# Reading a minibinder's interface with GemA

The starting design is an 86-residue helical minibinder modelled against the regulatory protein GemA from Burkholderia. Structures and binding outcomes alike come from computed predictions, not measurements.

GemA: MSTAAPTTPRRPARDRRADLAAIHIAEKALQMDQEEARDLKLQVTGKSSSADMTARERRRYLVHLHQVQRAREPGRGKPYTAQRAPLQRSPDDAHDDRWSKARAMWSALARAGQVRTDTDSALLAYVKRQTGVEAWRWLNGYQINTVIEALKKWSLRAGIEV

Starting binder: SKSKKELISEVLSLLQKMLDDGIPYVYIAFLQYAVQEARSKEQLEKVISLAKKILSGDPSADKALRELLKEFGFSSIDDFIDRVLQ

Here is the predicted structure of the unmutated complex.
């Protein structure tokens, strides 16, 4: 995984391809044919093709696909991740919706003069200081919430989004 | 020792926990792929081990992921994405 390809900030394009791959695999795991998939995409997102979906729509559809998988399994699992130790991660992280939220808050802090460098690696350095973890994709839900709440508190002190 | 069916059920439970934890969908998708393509109980045990490392925040998870990707014929997660979408 590399943030250096493409040469422009194309994280949404790479995230789009990752989402489409995940959708394909989830549909295959459910043994869905094309017509079933088209109908469910329309039902959940209003779009008949994953290619036409926004990032939010793809994630809504993915959540739904995984909810269907979960409904097939008796005794659905509880979140495993509470109280986990931090882990070491590479700076070339895959991103999710919560990353996009943190990154937007970081950009807002930069525009308000609170941080000097409006980059992914600057945010990851901050995340490492908050959690001990270098890579976003390896943070657990508790650690992610800790980072998001810290950024919200900082934003409030700086008069952003109040 | 656990049967193949029991190992598959364990992986699916771990994938649900990964979803609840917010692990990026593409890694969950790779593990789903690996369950479907595994040819031995030993491969399923590697999938389980990797899922547990990810959920526990084990520092070795990234190396284990790279090794498992290579075992299934992918040079990287980006290679996996590309070949799924081709």
């Amino acid at each position: 995984m590399s943030t250096a390809a493409p040469t422009t900030p194309r994280r949404p394009a790479r995230d789009r391809r990752a989402d489409l791959a995940a959708i394909h695999i989830a549909e295959k795991a459910l043994q869905m044919d094309q017509e079933e998939a088209r109908d469910l995409k329309l039902q959940v997102t209003g779009k008949s093709s994953s290619a036409d979906m926004t990032a939010r729509e793809r994630r809504r559809y993915l959540v739904h696909l995984h909810q269907v998988q979960r409904a097939r399994e008796p005794g659905r699992g509880k979140p495993y991740t509470a109280q986990r130790a931090p882990l070491q991660r590479s700076p070339d992280d895959a991103h999710d919706d919560r990353w996009s939220k943190a990154r937007a808050m970081w950009s807002a802090l930069a525009r308000a003069g609170q941080v000097r460098t409006d980059t992914d690696s600057a945010l990851l350095a901050y995340v490492k200081r908050q959690t001990g973890v270098e890579a976003w994709r390896w943070l657990n839900g508790y650690q992610i919430n800790t980072v998001i709440e810290a950024l919200k508190k900082w934003s409030l002190r700086a008069g952003i989004e109040v | 020792s656990k049967s193949k069916k029991e190992l598959i059920s364990e992986v699916l439970s771990l994938l649900q926990k990964m979803l609840d934890d917010g692990i990026p969908y593409v890694y969950i998708a790779f593990l789903q792929y690996a369950v479907q393509e595994a040819r031995s109980k030993e491969q399923l045990e590697k999938v389980i081990s990797l899922a547990k490392k990810i959920l526990s925040g084990d520092p070795s998870a990234d190396k284990a992921l790279r090794e498992l990707l290579k075992e299934f014929g992918f040079s990287s997660i980006d290679d996996f994405i590309d070949r799924v979408l081709q």

The binder presents three helices. On helix 1, L12, Q16 and L19 rest against GemA's E73, R70 and H66. Helix 2 covers GemA's A18, A22, I25 and A29. Helix 5 lays hydrophobic side chains around GemA's A21, while its D78 and D82 form salt bridges with GemA's R14 and R17.

Each variant is compared with the parent, the best design so far. Residues belong to the binder unless marked as GemA's.

## 1. A29W

What happens when tryptophan replaces A29 on helix 2?

The variant scores far below the parent. A29 sits against GemA's A22 and I25, whereas the tryptophan version cannot be placed reliably. The site probably lacks room for a large ring.

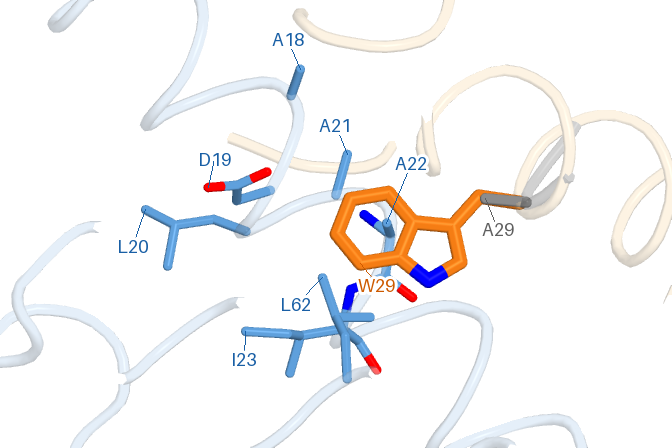
A29W overlaid on the parent's pose near GemA's A18 and A22, with the old side chain gray, the new orange and target residues blue. Throughout, dashed lines are the polar contacts of just the one model drawn; only those that persist from model to model count as bonds in the text.

## 2. L19S+L55F+G57I

How does L19S+L55F+G57I compare with the parent?

It underperforms in silico. L19 leans on GemA's H66; in the shifted pose, S19 instead makes a backbone hydrogen bond to GemA's R59. Positions 55 and 57 make no lasting contact before or after. Lost leucine packing is plausible, but the swaps cannot be separated.

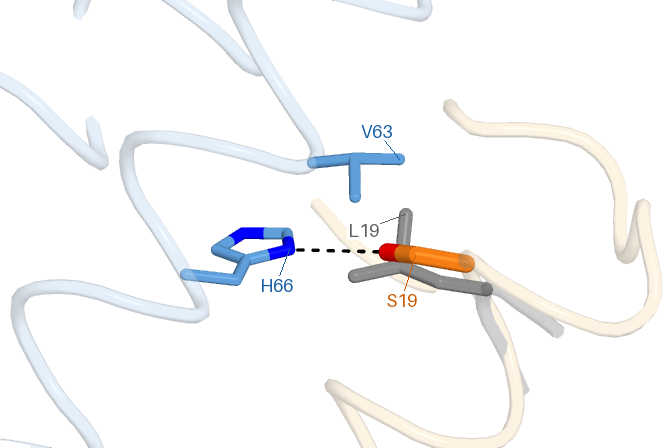
L19S beside GemA's V63 and H66.

## 3. D78Q

What follows when D78Q puts a neutral amide on helix 5?

The design underperforms by a wide margin in silico. D78 pairs with GemA's R14, and with glutamine no dependable arrangement emerges. Glutamine can hydrogen-bond but carries no charge, suggesting that the salt bridge anchors this helix.

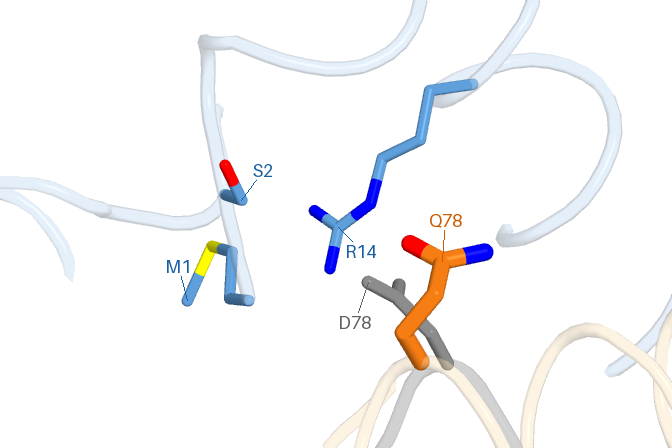
D78Q overlaid on the parent's pose near GemA's R14.

## 4. Q16F+Y25T+V84I

Where does Q16F+Y25T+V84I, with a swap on each contacting helix, land?

It scores above the parent and replaces it. F16 keeps glutamine's contact with GemA's R70 and adds GemA's Q67. Where Y25 lies against GemA's R59 and L62, the smaller T25 meets GemA's A18 and D19, hydrogen-bonding to the latter. I84, like valine, touches GemA's A21, H24 and I25.

The pose also moves, bringing L15 and Q32 to GemA's H66 and L19 to GemA's L62. No single swap can claim the gain.

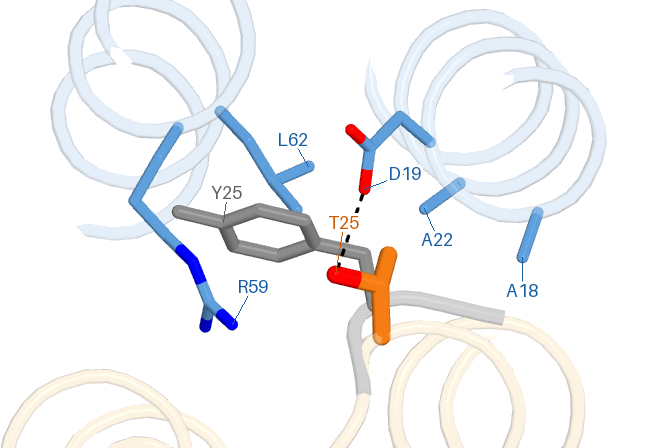
Y25T among GemA's A18, D19, R59 and L62.

## 5. Q36M

What does Q36M do on helix 2?

It outperforms the parent in silico and is carried forward. Q36 touches GemA's A29, and M36 reaches GemA's K28 as well as the pose adjusts. A flexible, nonpolar side chain probably suits the alanine methyl and the lysine's hydrocarbon stem.

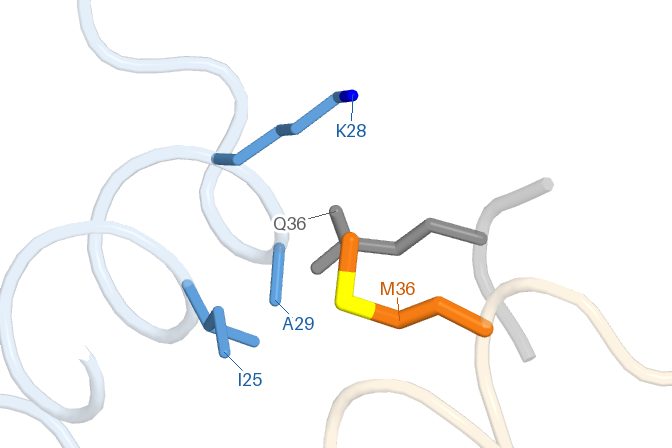
Q36M near GemA's I25, K28 and A29.

## 6. L19M+D78S+I84V

How does the binder fare with L19M+D78S+I84V?

The result scores below the parent. M19 loses leucine's packing against GemA's L62 and H66 and its backbone hydrogen bond to GemA's R59. S78 gives up the salt bridge to GemA's R14, while V84 retains isoleucine's partners. Either loss could matter, and a new salt bridge from D21 to GemA's R84 apparently does not compensate.

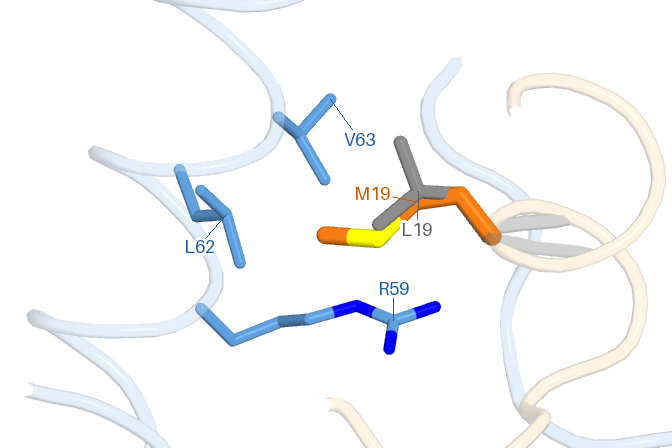
L19M near GemA's R59, L62 and V63.

## 7. D62E

What comes of lengthening an acidic side chain with D62E?

The variant scores about level with the parent, which stays. Neither residue holds a contact with GemA from this position on helix 4.

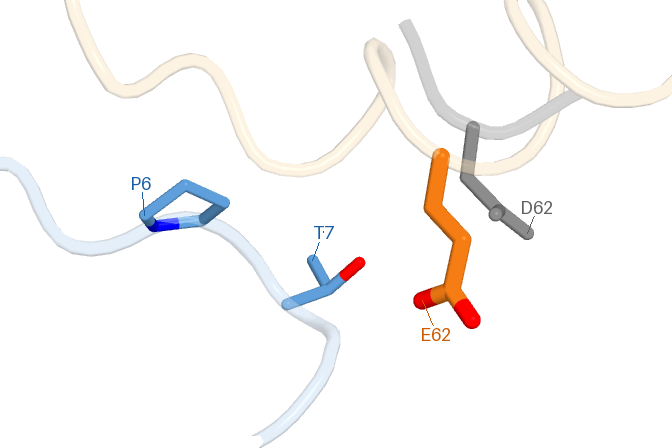
D62E with GemA's P6 and T7.

## 8. I54K+I77V+L85I

What is the effect of I54K+I77V+L85I?

Little changes in silico, and the parent remains. I85 covers GemA's R17, L20 and A21 just as leucine does. Position 54 stays off the interface, and V77 loses only a glancing touch with GemA's R14. Elsewhere, the shifted pose trades some contacts for others.

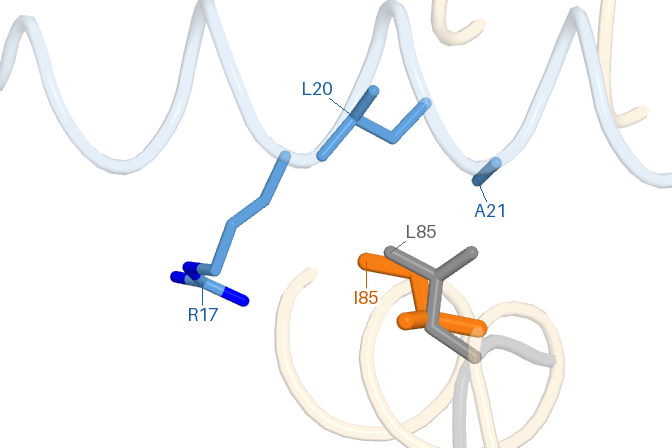
L85I against GemA's R17, L20 and A21.

## 9. Y27F

How does removing a hydroxyl through Y27F play out?

This variant underperforms in silico. The pose moves, but neither ring steadily engages GemA, so the contacts do not explain the drop.

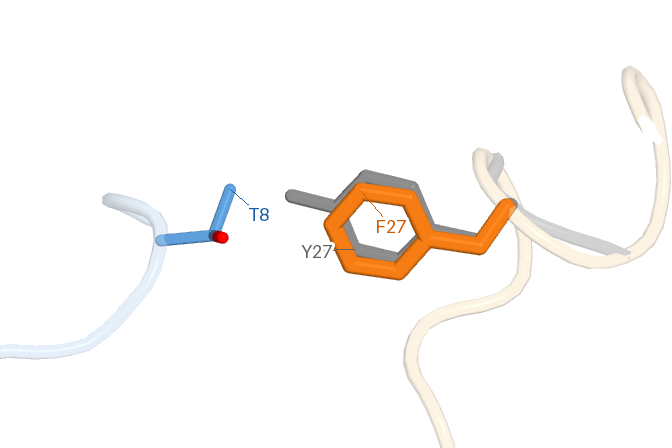
Y27F with GemA's T8.

## 10. L85Q

Where does L85Q leave the design?

It scores below the parent. Q85 hydrogen-bonds to the backbone of GemA's R17 and still touches GemA's A21, but loses leucine's contact with GemA's L20. Since the isoleucine variant keeps that contact and holds level, this spot appears to prefer a hydrophobic side chain.

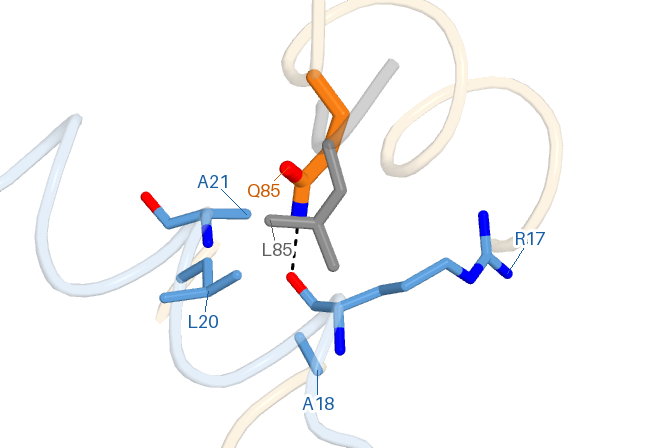
L85Q beside GemA's R17, L20 and A21.

## 11. L12Q+D21A+D62E

What do the swaps in L12Q+D21A+D62E add up to?

They roughly tie with the parent in silico and are not kept. L12 rests on GemA's E73, while Q12 only grazes GemA's Q69 and E73. Positions 21 and 62 have no stable partner in either design.

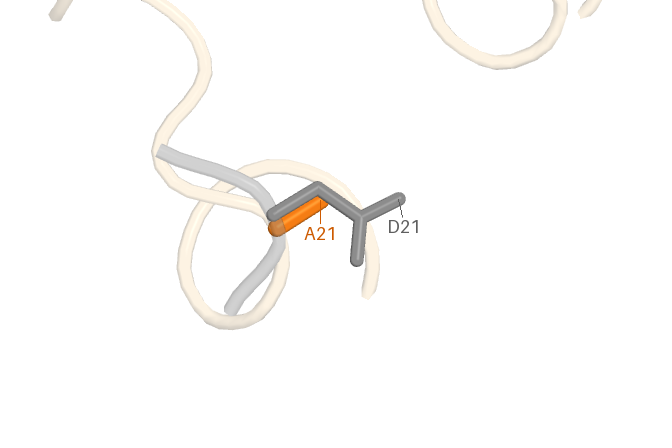
D21A, with no GemA residue close enough to draw.

## 12. Y27S+D58I+D78Y

How does Y27S+D58I+D78Y measure up?

It underperforms the parent in silico. Unlike D58, the loop residue I58 reaches GemA's W99 and D120, and the repositioned binder gains polar contacts nearby. Y78 touches and hydrogen-bonds to GemA's R14 but cannot form aspartate's salt bridge. Position 27 remains unengaged.

Meanwhile, L15 and Q32 let go of GemA's H66, and L19 leaves GemA's L62. The new patch seemingly fails to repay losses at the original site.

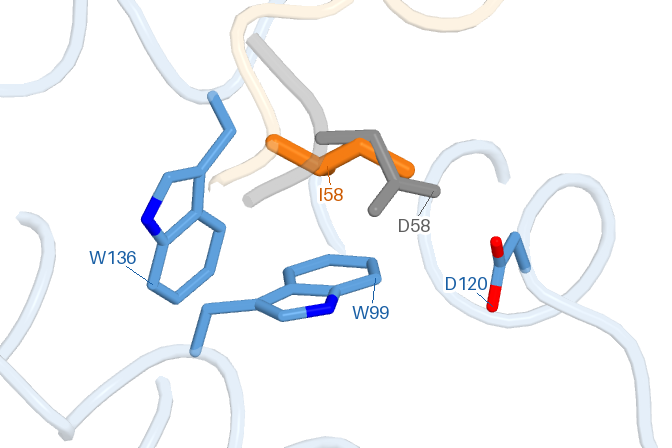
D58I near GemA's W99, D120 and W136.

## 13. L12P

What happens when L12P places proline in helix 1?

The variant outperforms the parent in silico and takes its place. L12 touches only GemA's E73, whereas P12 also nestles against GemA's Q69 and R70, although Q32 loses its hydrogen bond to GemA's H66. Proline usually strains a helix, but here its compact ring may permit a closer fit in the shifted pose.

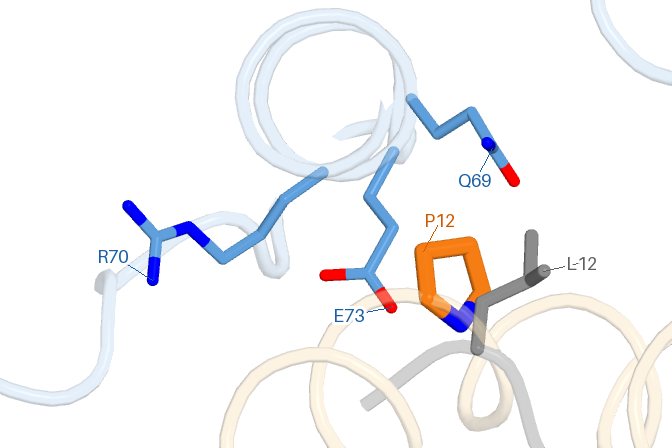
L12P against GemA's Q69, R70 and E73.

## 14. D62E

How does D62E behave in the parent carrying P12?

The two score about the same, so the swap is left out. Position 62 still has no steady partner. The pose shifts and S13 leaves GemA's Y80 without evident cost.

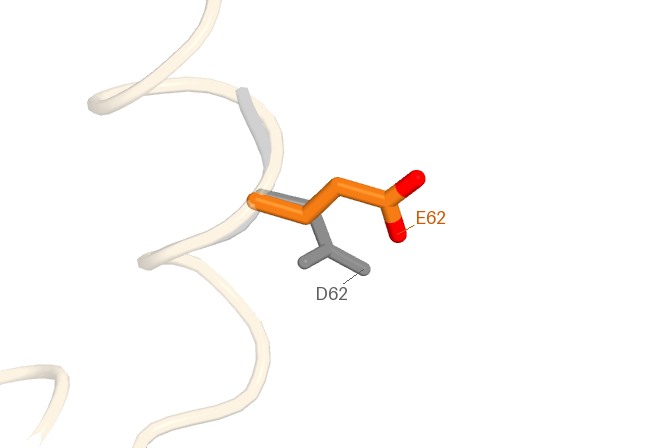
D62E, with no GemA residue within drawing distance.

## 15. V11N+K17F+M36Y

What results from V11N+K17F+M36Y?

The combination scores far below the parent. F17 loses lysine's contact with GemA's Y80, though it also removes a positive charge near GemA's R84. Y36 keeps methionine's contact with GemA's A29 but not with GemA's K28. Position 11 contacts nothing steadily on the target in either form.

In the new pose, P12 separates from GemA's Q69 and R70, and L15 from GemA's H66. An unseated helix 1 may explain the fall, but no swap can be singled out.

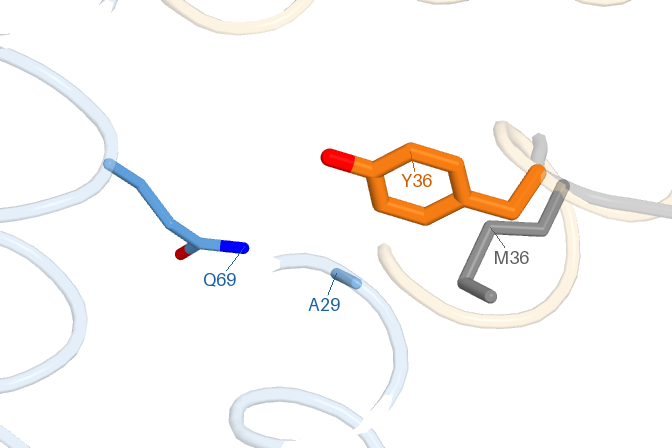
M36Y near GemA's A29 and Q69.

## The resulting design

The best design is variant 13, which carries L12P+Q16F+Y25T+Q36M+V84I. It scores far above the start, and its interface is predicted with confidence.

Final binder: SKSKKELISEVPSLLFKMLDDGIPTVYIAFLQYAVMEARSKEQLEKVISLAKKILSGDPSADKALRELLKEFGFSSIDDFIDRILQ

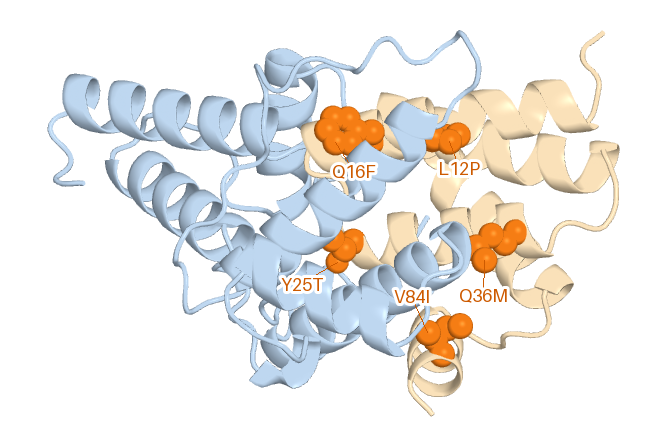
The final complex, with GemA pale blue, the binder pale orange and side chains changed from the start as orange spheres.

## What GemA wants from a binder

On helix 1, the predictions favor nonpolar packing by P12, L15, F16 and L19 along GemA's stretch from L62 to E73. On helix 2, they favor a small A29 facing GemA's A22 and a flexible, hydrophobic M36 over GemA's K28 and A29, with T25 hydrogen-bonding to GemA's D19. P12 and M36 each help alone, whereas F16, T25 and I84 are supported only as a group.

On helix 5, the favored pattern is an acidic D78 opposite GemA's R14 and aliphatic residues at 84 and 85 around GemA's A21. D82 pairs with GemA's R17, and Q32, Y33 and F80 surround GemA's I25, though no swap tests these.

The predictions argue against a bulky ring at 29, loss of charge at 78, glutamine at 85 and, for unclear reasons, phenylalanine at 27. Replacing L19 also looks risky, although that evidence comes only from combined swaps.